# Substitutions in a nanobody against a DUF1885 protein

The starting design is a nanobody (VHH) modelled against the strands and adjoining loops of a DUF1885 domain-containing protein from Bacillales. All structures and binding changes here are computed, not measured in the lab.

Target sequence: MNRSIFVKLVKGSKQSEISLQQVKDLLHKYIEIFNKDGEQFDWDGYHNAVFPYNLEIKKEDDTEYLYLNAKDPLYNYILIGVGTEGDSSFIQIVIPDEDHCTIGDRQKAVEFARYLGKQLKAEVKLFNDRVMYFNPRK

Starting nanobody: QVQLVESGGGLVQAGGSLRLSCVVSGSLFSASELGWYRQAPGKQRELVAAIFLEKNIKYVDSVKGRFTISKDNAKKTVYLQMNSLKPEDTADYFCNLKPLLGDGRDVWGQGTQVTVSS

Residues are numbered sequentially along each chain, not by an antibody scheme. Of the binder's three recognition loops, CDR1 lies against target Glu60, Asp61 and Tyr65, with framework Lys76 pairing with both acids. CDR2 covers target Tyr67, Tyr77 and His100, while CDR3 reaches Tyr65, Leu79 and Gln92. Each variant is built on the best design so far, called the baseline, and compared with it.

## 1. G26I/L101N

Binder Gly26 in CDR1 grazes target Asp61, and Leu101 in CDR3 rests on target Tyr65. The variant ranks lower and is set aside. It has no reliable modelled pose, so contacts cannot explain the result. A polar amide may be a poor substitute for leucine against an aromatic ring, but either substitution could be responsible.

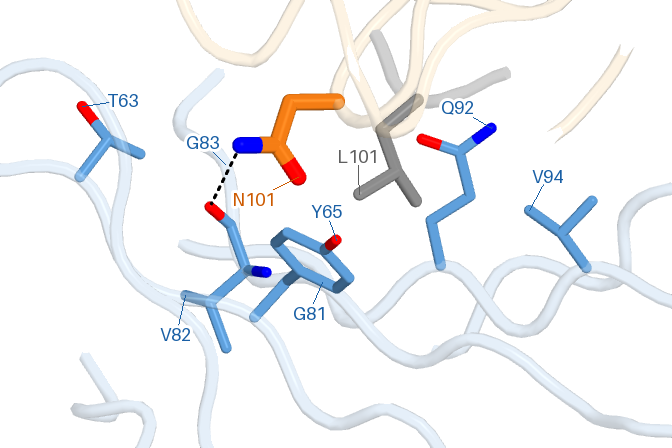
L101N near target Tyr65, Gln92 and Val94, with the old side chain gray, the new one orange and target residues blue. Dashes in these pictures mark polar contacts in a single prediction; only those that persist from model to model count as bonds in the text.

## 2. L53P/D106E

In CDR2, Leu53 lies against target Tyr67, while Asp106 in CDR3 makes no lasting contact. The pair is predicted to improve binding and becomes the baseline.

Pro53 meets target Tyr77, and Glu106 stays off the interface. Binder Phe52 trades target Tyr77 and Leu79 for Asp97. In CDR1, Glu33 gains a salt bridge to target Arg3, Leu28 reaches target Glu60, and Ser27 leaves target Asp61. Proline may reseat the loops by restricting the backbone, although its effect is not isolated.

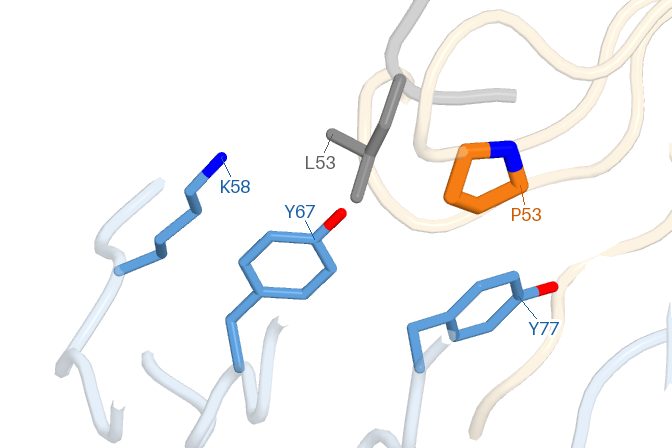
L53P beside target Tyr67 and Tyr77.

## 3. E54V

Binder Glu54 in CDR2 touches target Tyr67 and Tyr77 and hydrogen-bonds to the former. Valine is computed to be unfavorable, so glutamate stays. Val54 touches both rings but cannot form the bond, and binder Leu28 loses target Glu60. This suggests that Tyr67 benefits from a polar partner.

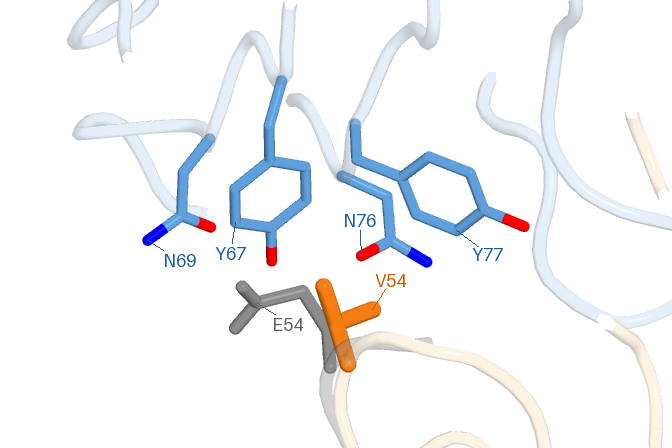
E54V with target Tyr67, Asn69 and Tyr77.

## 4. G102Y/D103P/G104P

Of these CDR3 residues, only Gly102 consistently engages the target, through a backbone hydrogen bond to Gln92. The variant ranks higher, and all three substitutions are carried forward.

Tyr102 keeps that bond and lays its ring against target Glu85 and Phe90, while binder Leu100 gains its own backbone bond to Gln92. Neither proline makes steady contact. The ring may bury more surface while the prolines stiffen the loop, but their contributions cannot be separated.

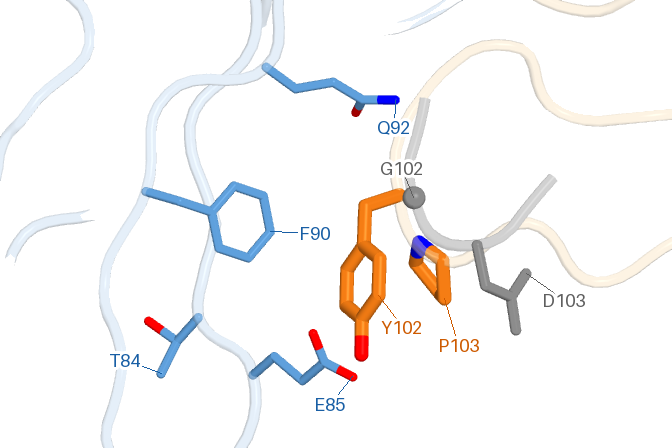
G102Y and D103P near target Glu85, Phe90 and Gln92.

## 5. A31I

Ala31 in CDR1 sits against target Tyr65. Isoleucine is predicted to impair binding severely and is dropped. It still touches Tyr65, but binder Ser30 loses its hydrogen bond to that tyrosine, and framework Lys76 its salt bridge to target Glu60. The larger, branched side chain probably pushes neighboring contacts apart.

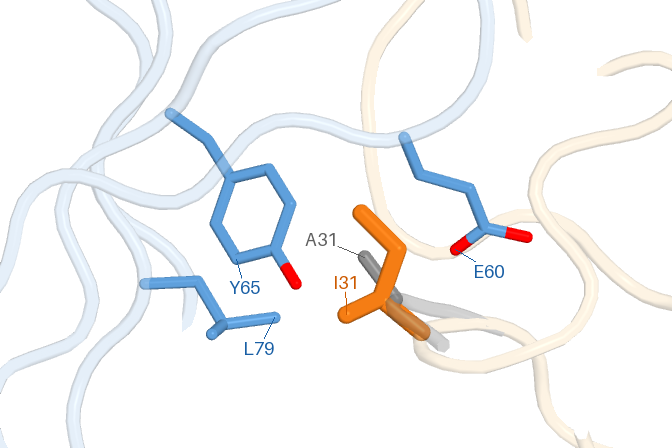
A31I among target Glu60, Tyr65 and Leu79.

## 6. I57F/L101N

The backbone of CDR2 Ile57 bonds to target His100, and binder Leu101 contacts target Tyr65. This variant ranks far lower, leaving the baseline unchanged. It cannot be placed on the target with confidence. Both variants containing L101N share that problem, which casts suspicion on the asparagine without isolating it.

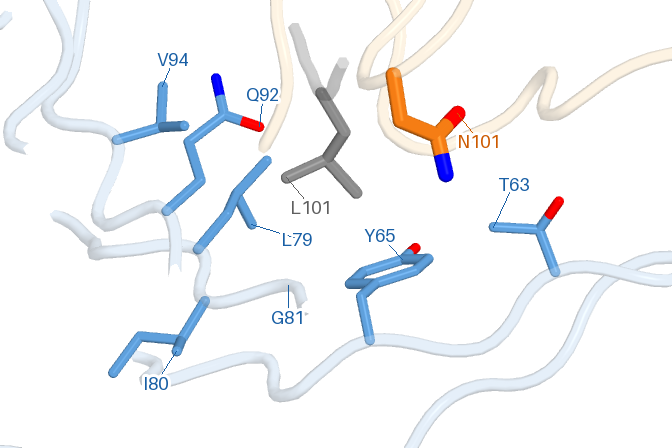
L101N laid onto the earlier design's pose, near target Tyr65, Leu79 and Val94.

## 7. F52Y/L100H

Binder Phe52 contacts target Asp97 and His100, while binder Leu100 lies on target Leu79 and bonds through its backbone to Gln92. The combination is computed to be strongly unfavorable and is discarded.

Tyr52 retains the old partners. The binder's new histidine keeps the backbone bond but leaves Leu79 to hydrogen-bond with target Arg3. In CDR2, Pro53, Ile57 and Lys58 lose contacts with target Tyr77, His100 and Asp99, respectively. The new polar bond apparently cannot offset these losses, which either substitution might cause.

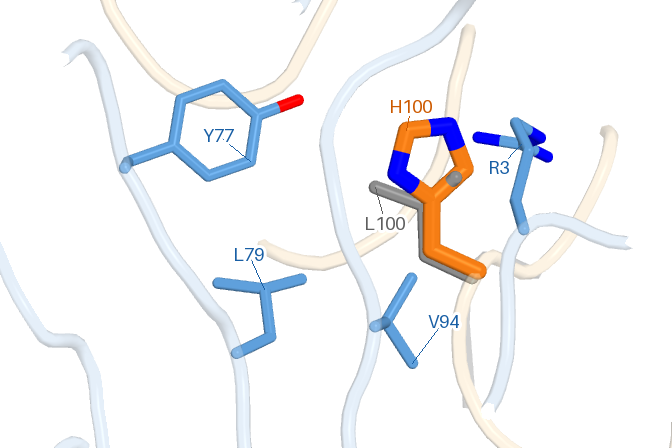
L100H with target Arg3, Leu79 and Val94.

## 8. F52I

Here binder Phe52, lying against target Asp97 and His100, changes alone. The variant ranks lower, and phenylalanine is retained. Ile52 reaches only Asp97, and CDR2 loses the links from Pro53, Glu54 and Ile57 to target Tyr77, Tyr67 and His100, though binder Tyr102 gains a hydrogen bond to target Glu85. A flat, nonpolar ring may support CDR2 better than a branched chain.

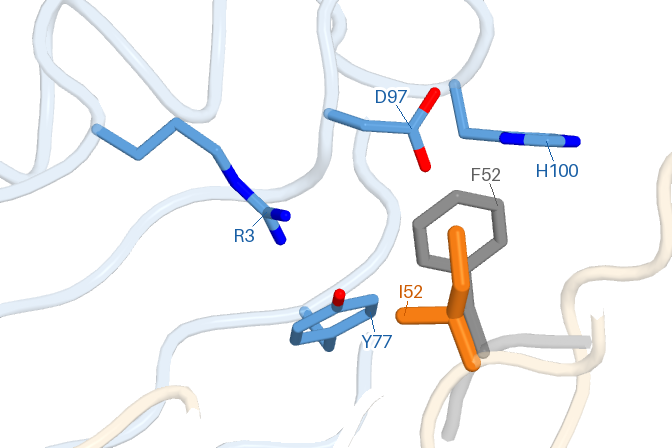
F52I near target Tyr77, Asp97 and His100.

## 9. F29L/S30T/N56I

Binder Phe29 and Ser30 make backbone bonds to target Glu60, and the serine hydroxyl bonds to Glu60 and Tyr65. Asn56 in CDR2 bonds to target Asn76 and touches His100. Together the substitutions are predicted to impair binding greatly, and none is kept.

Leu29 and Thr30 preserve the CDR1 bonds. Ile56 adds contact with target Tyr77 but gives up the Asn76 bond, while binder Ile57 and Lys58 lose their links to target His100 and Asp99. This points tentatively to disruption of CDR2.

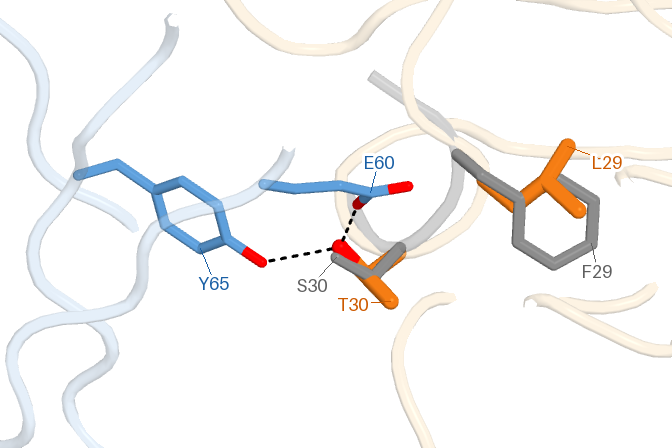
F29L and S30T beside target Glu60 and Tyr65.

## 10. P53N

Binder Pro53 leans on target Tyr77. With asparagine in its place, the design ranks far higher and becomes the baseline.

Asn53 takes over from binder Glu54 as the hydrogen-bond partner of target Tyr67. Binder Phe52 shifts from target Asp97 and His100 onto Tyr67 and Tyr77. A neutral amide suits a tyrosine hydroxyl, and this pairing plus the aromatic packing probably outweighs the renewed approach of binder Glu33 to the like-charged target Asp97.

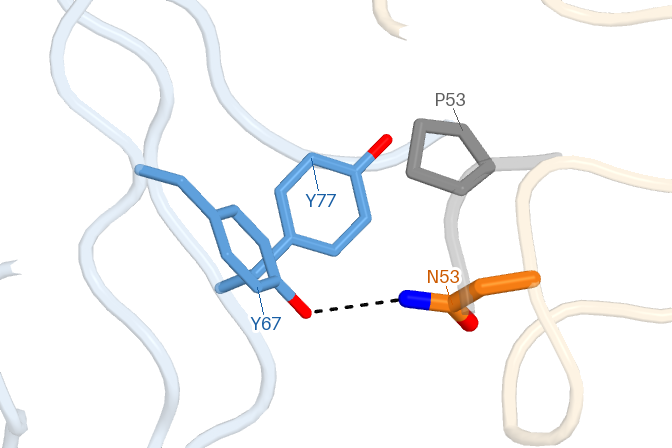
P53N with target Tyr67 and Tyr77.

## 11. N53L

This substitution restores the original leucine where binder Asn53 bonds to target Tyr67. It is computed to be highly unfavorable, so asparagine remains. Leu53 touches the ring without bonding to it. Binder Leu28 also loses target Glu60 and Tyr65, and binder Glu33 its bridge to Arg3. Because leucine and asparagine are similar in shape, polarity is the likely difference.

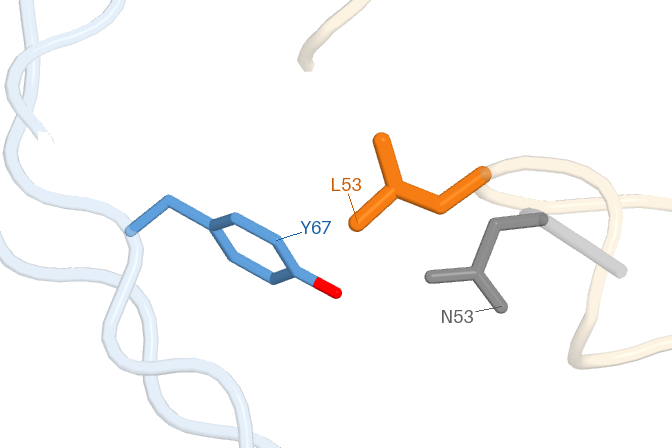
N53L next to target Tyr67.

## 12. S30A/N56Y

The hydroxyl of binder Ser30 bonds to target Glu60 and Tyr65, while binder Asn56 bonds to target Asn76 and touches Tyr77 and His100. The variant ranks lower and is not adopted.

Tyr56 engages Asn76 more extensively, including its backbone, and binder Tyr102 reaches target Phe6. Ala30, however, keeps only its backbone bond, and binder Leu28 leaves Tyr65. Losing the serine hydroxyl may cost more than the added contacts return, though Tyr56 could also be a liability.

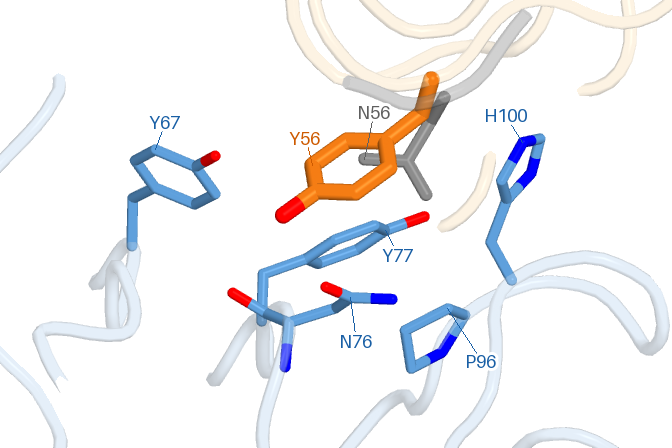
N56Y among target Asn76, Tyr77 and His100.

## 13. F29W/S30E/A31V

These adjacent CDR1 residues hold target Glu60 and Tyr65 through hydrogen bonds and the packing of Ala31. Enlarging all three is predicted to impair binding, and the baseline stands.

The backbone bonds survive and Val31 touches Tyr65, but Glu30 replaces the hydroxyl bonds with an acid pressed against target Glu60. Binder Leu28 loses target Glu60, Thr63 and Tyr65, while binder Ser27 regains Asp61. Charge repulsion and crowding are both plausible causes.

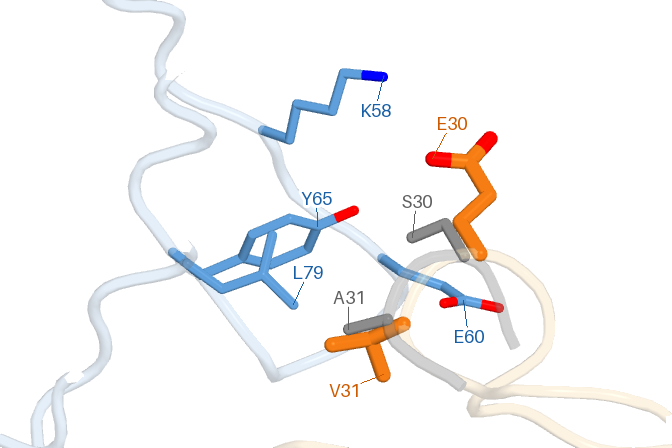
S30E and A31V near target Glu60, Tyr65 and Leu79.

## 14. L100Y

The side chain of binder Leu100 nestles against target Leu79. Tyrosine is computed to be unfavorable and is not kept. It preserves that contact and the backbone bond to target Gln92, and also reaches Arg3 and Val94. Binder Glu33, however, loses its salt bridge to Arg3, suggesting that the bigger ring disturbs a useful charge pair.

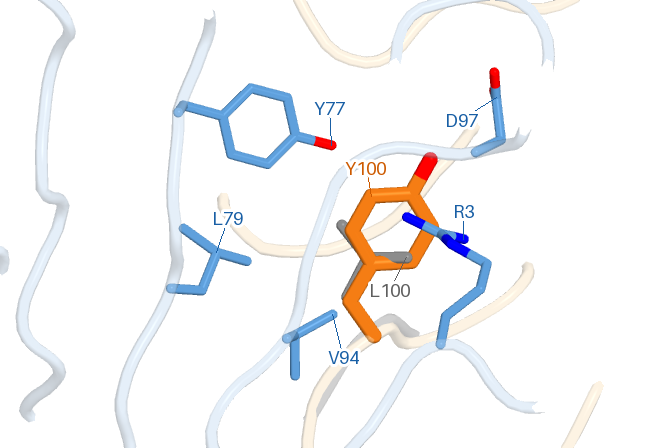
L100Y with target Arg3, Leu79 and Val94.

## 15. A31N/E33G/N56Y

Binder Ala31 touches target Tyr65, Glu33 pairs with target Arg3 near Asp97, and Asn56 bonds to target Asn76. The variant ranks far lower and is rejected. No dependable pose emerges to show why, although glycine cannot form the salt bridge and asparagine may crowd position 31.

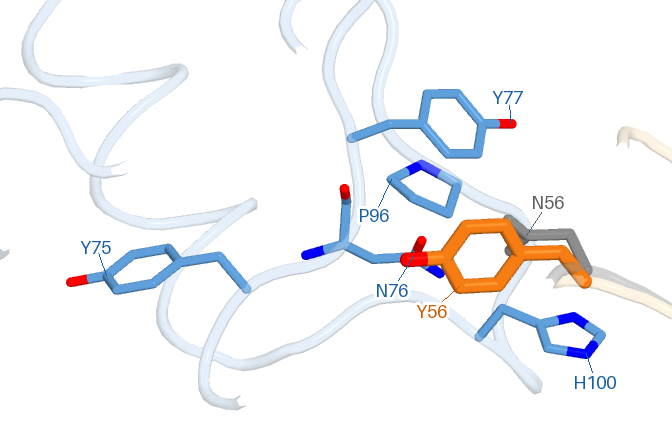
N56Y laid onto the earlier design's pose, near target Asn76, Tyr77 and His100.

## 16. I57T

Binder Ile57 hydrogen-bonds to target His100 through its backbone. The variant ranks about level with the baseline, which is retained. Thr57 makes the same bond, so the side chain probably matters little between these two branched residues.

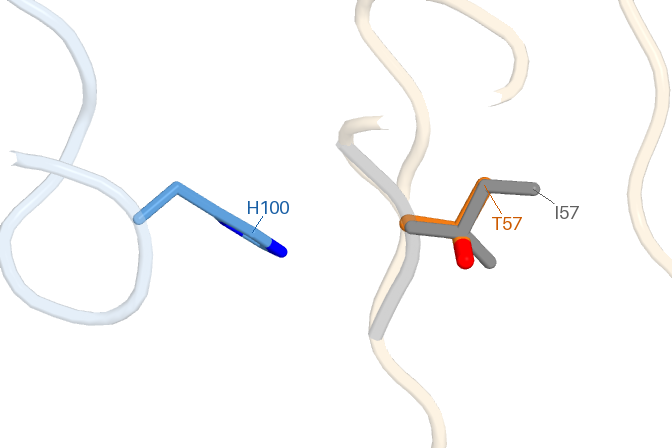
I57T beside target His100.

## The best design

The highest-ranked design is variant 10, which carries L53N/G102Y/D103P/G104P/D106E relative to the start. It ranks far higher than the starting nanobody, and its interface is predicted with confidence.

Final sequence: QVQLVESGGGLVQAGGSLRLSCVVSGSLFSASELGWYRQAPGKQRELVAAIFNEKNIKYVDSVKGRFTISKDNAKKTVYLQMNSLKPEDTADYFCNLKPLLYPPREVWGQGTQVTVSS

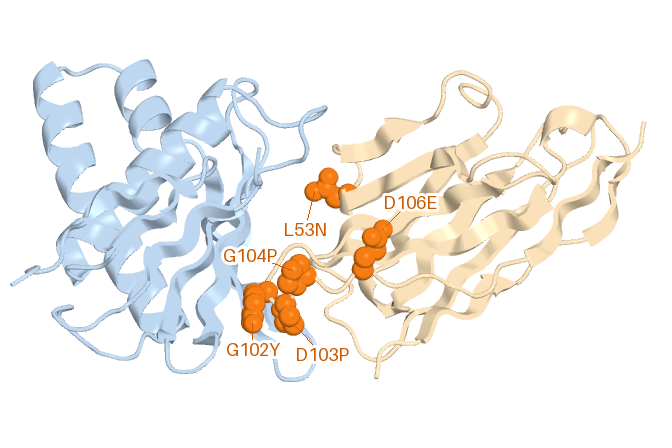
The final complex, with the target pale blue, the binder pale orange and side chains that differ from the start as orange spheres.

## What this target wants from a binder

The predictions most clearly favor asparagine at binder position 53, bonded to target Tyr67, with Phe52 alongside on target Tyr67, Tyr77 and Leu79. The best CDR2 also keeps polar residues at 54 and 56, a backbone bond from 57 to target His100, and Lys58 paired with target Asp97 and Asp99.

Opposite target Glu60 and Tyr65, they favor small binder residues, serine at 30 and alanine at 31, supported by Leu28 and framework Lys76. An acid at 33 complements target Arg3. In CDR3, they favor leucines at 100 and 101, backbone bonds to target Gln92, and Tyr102 against target Glu85 and Phe90, tested only together with the prolines at 103 and 104.

The clearest things to avoid are extra bulk at 31, isoleucine at 52, leucine at 53, valine at 54 and tyrosine at 100. Combined variants also cast doubt on an acid at 30 and asparagine at 101. Added contact tends not to improve predicted binding here when it costs an existing hydrogen bond or salt bridge.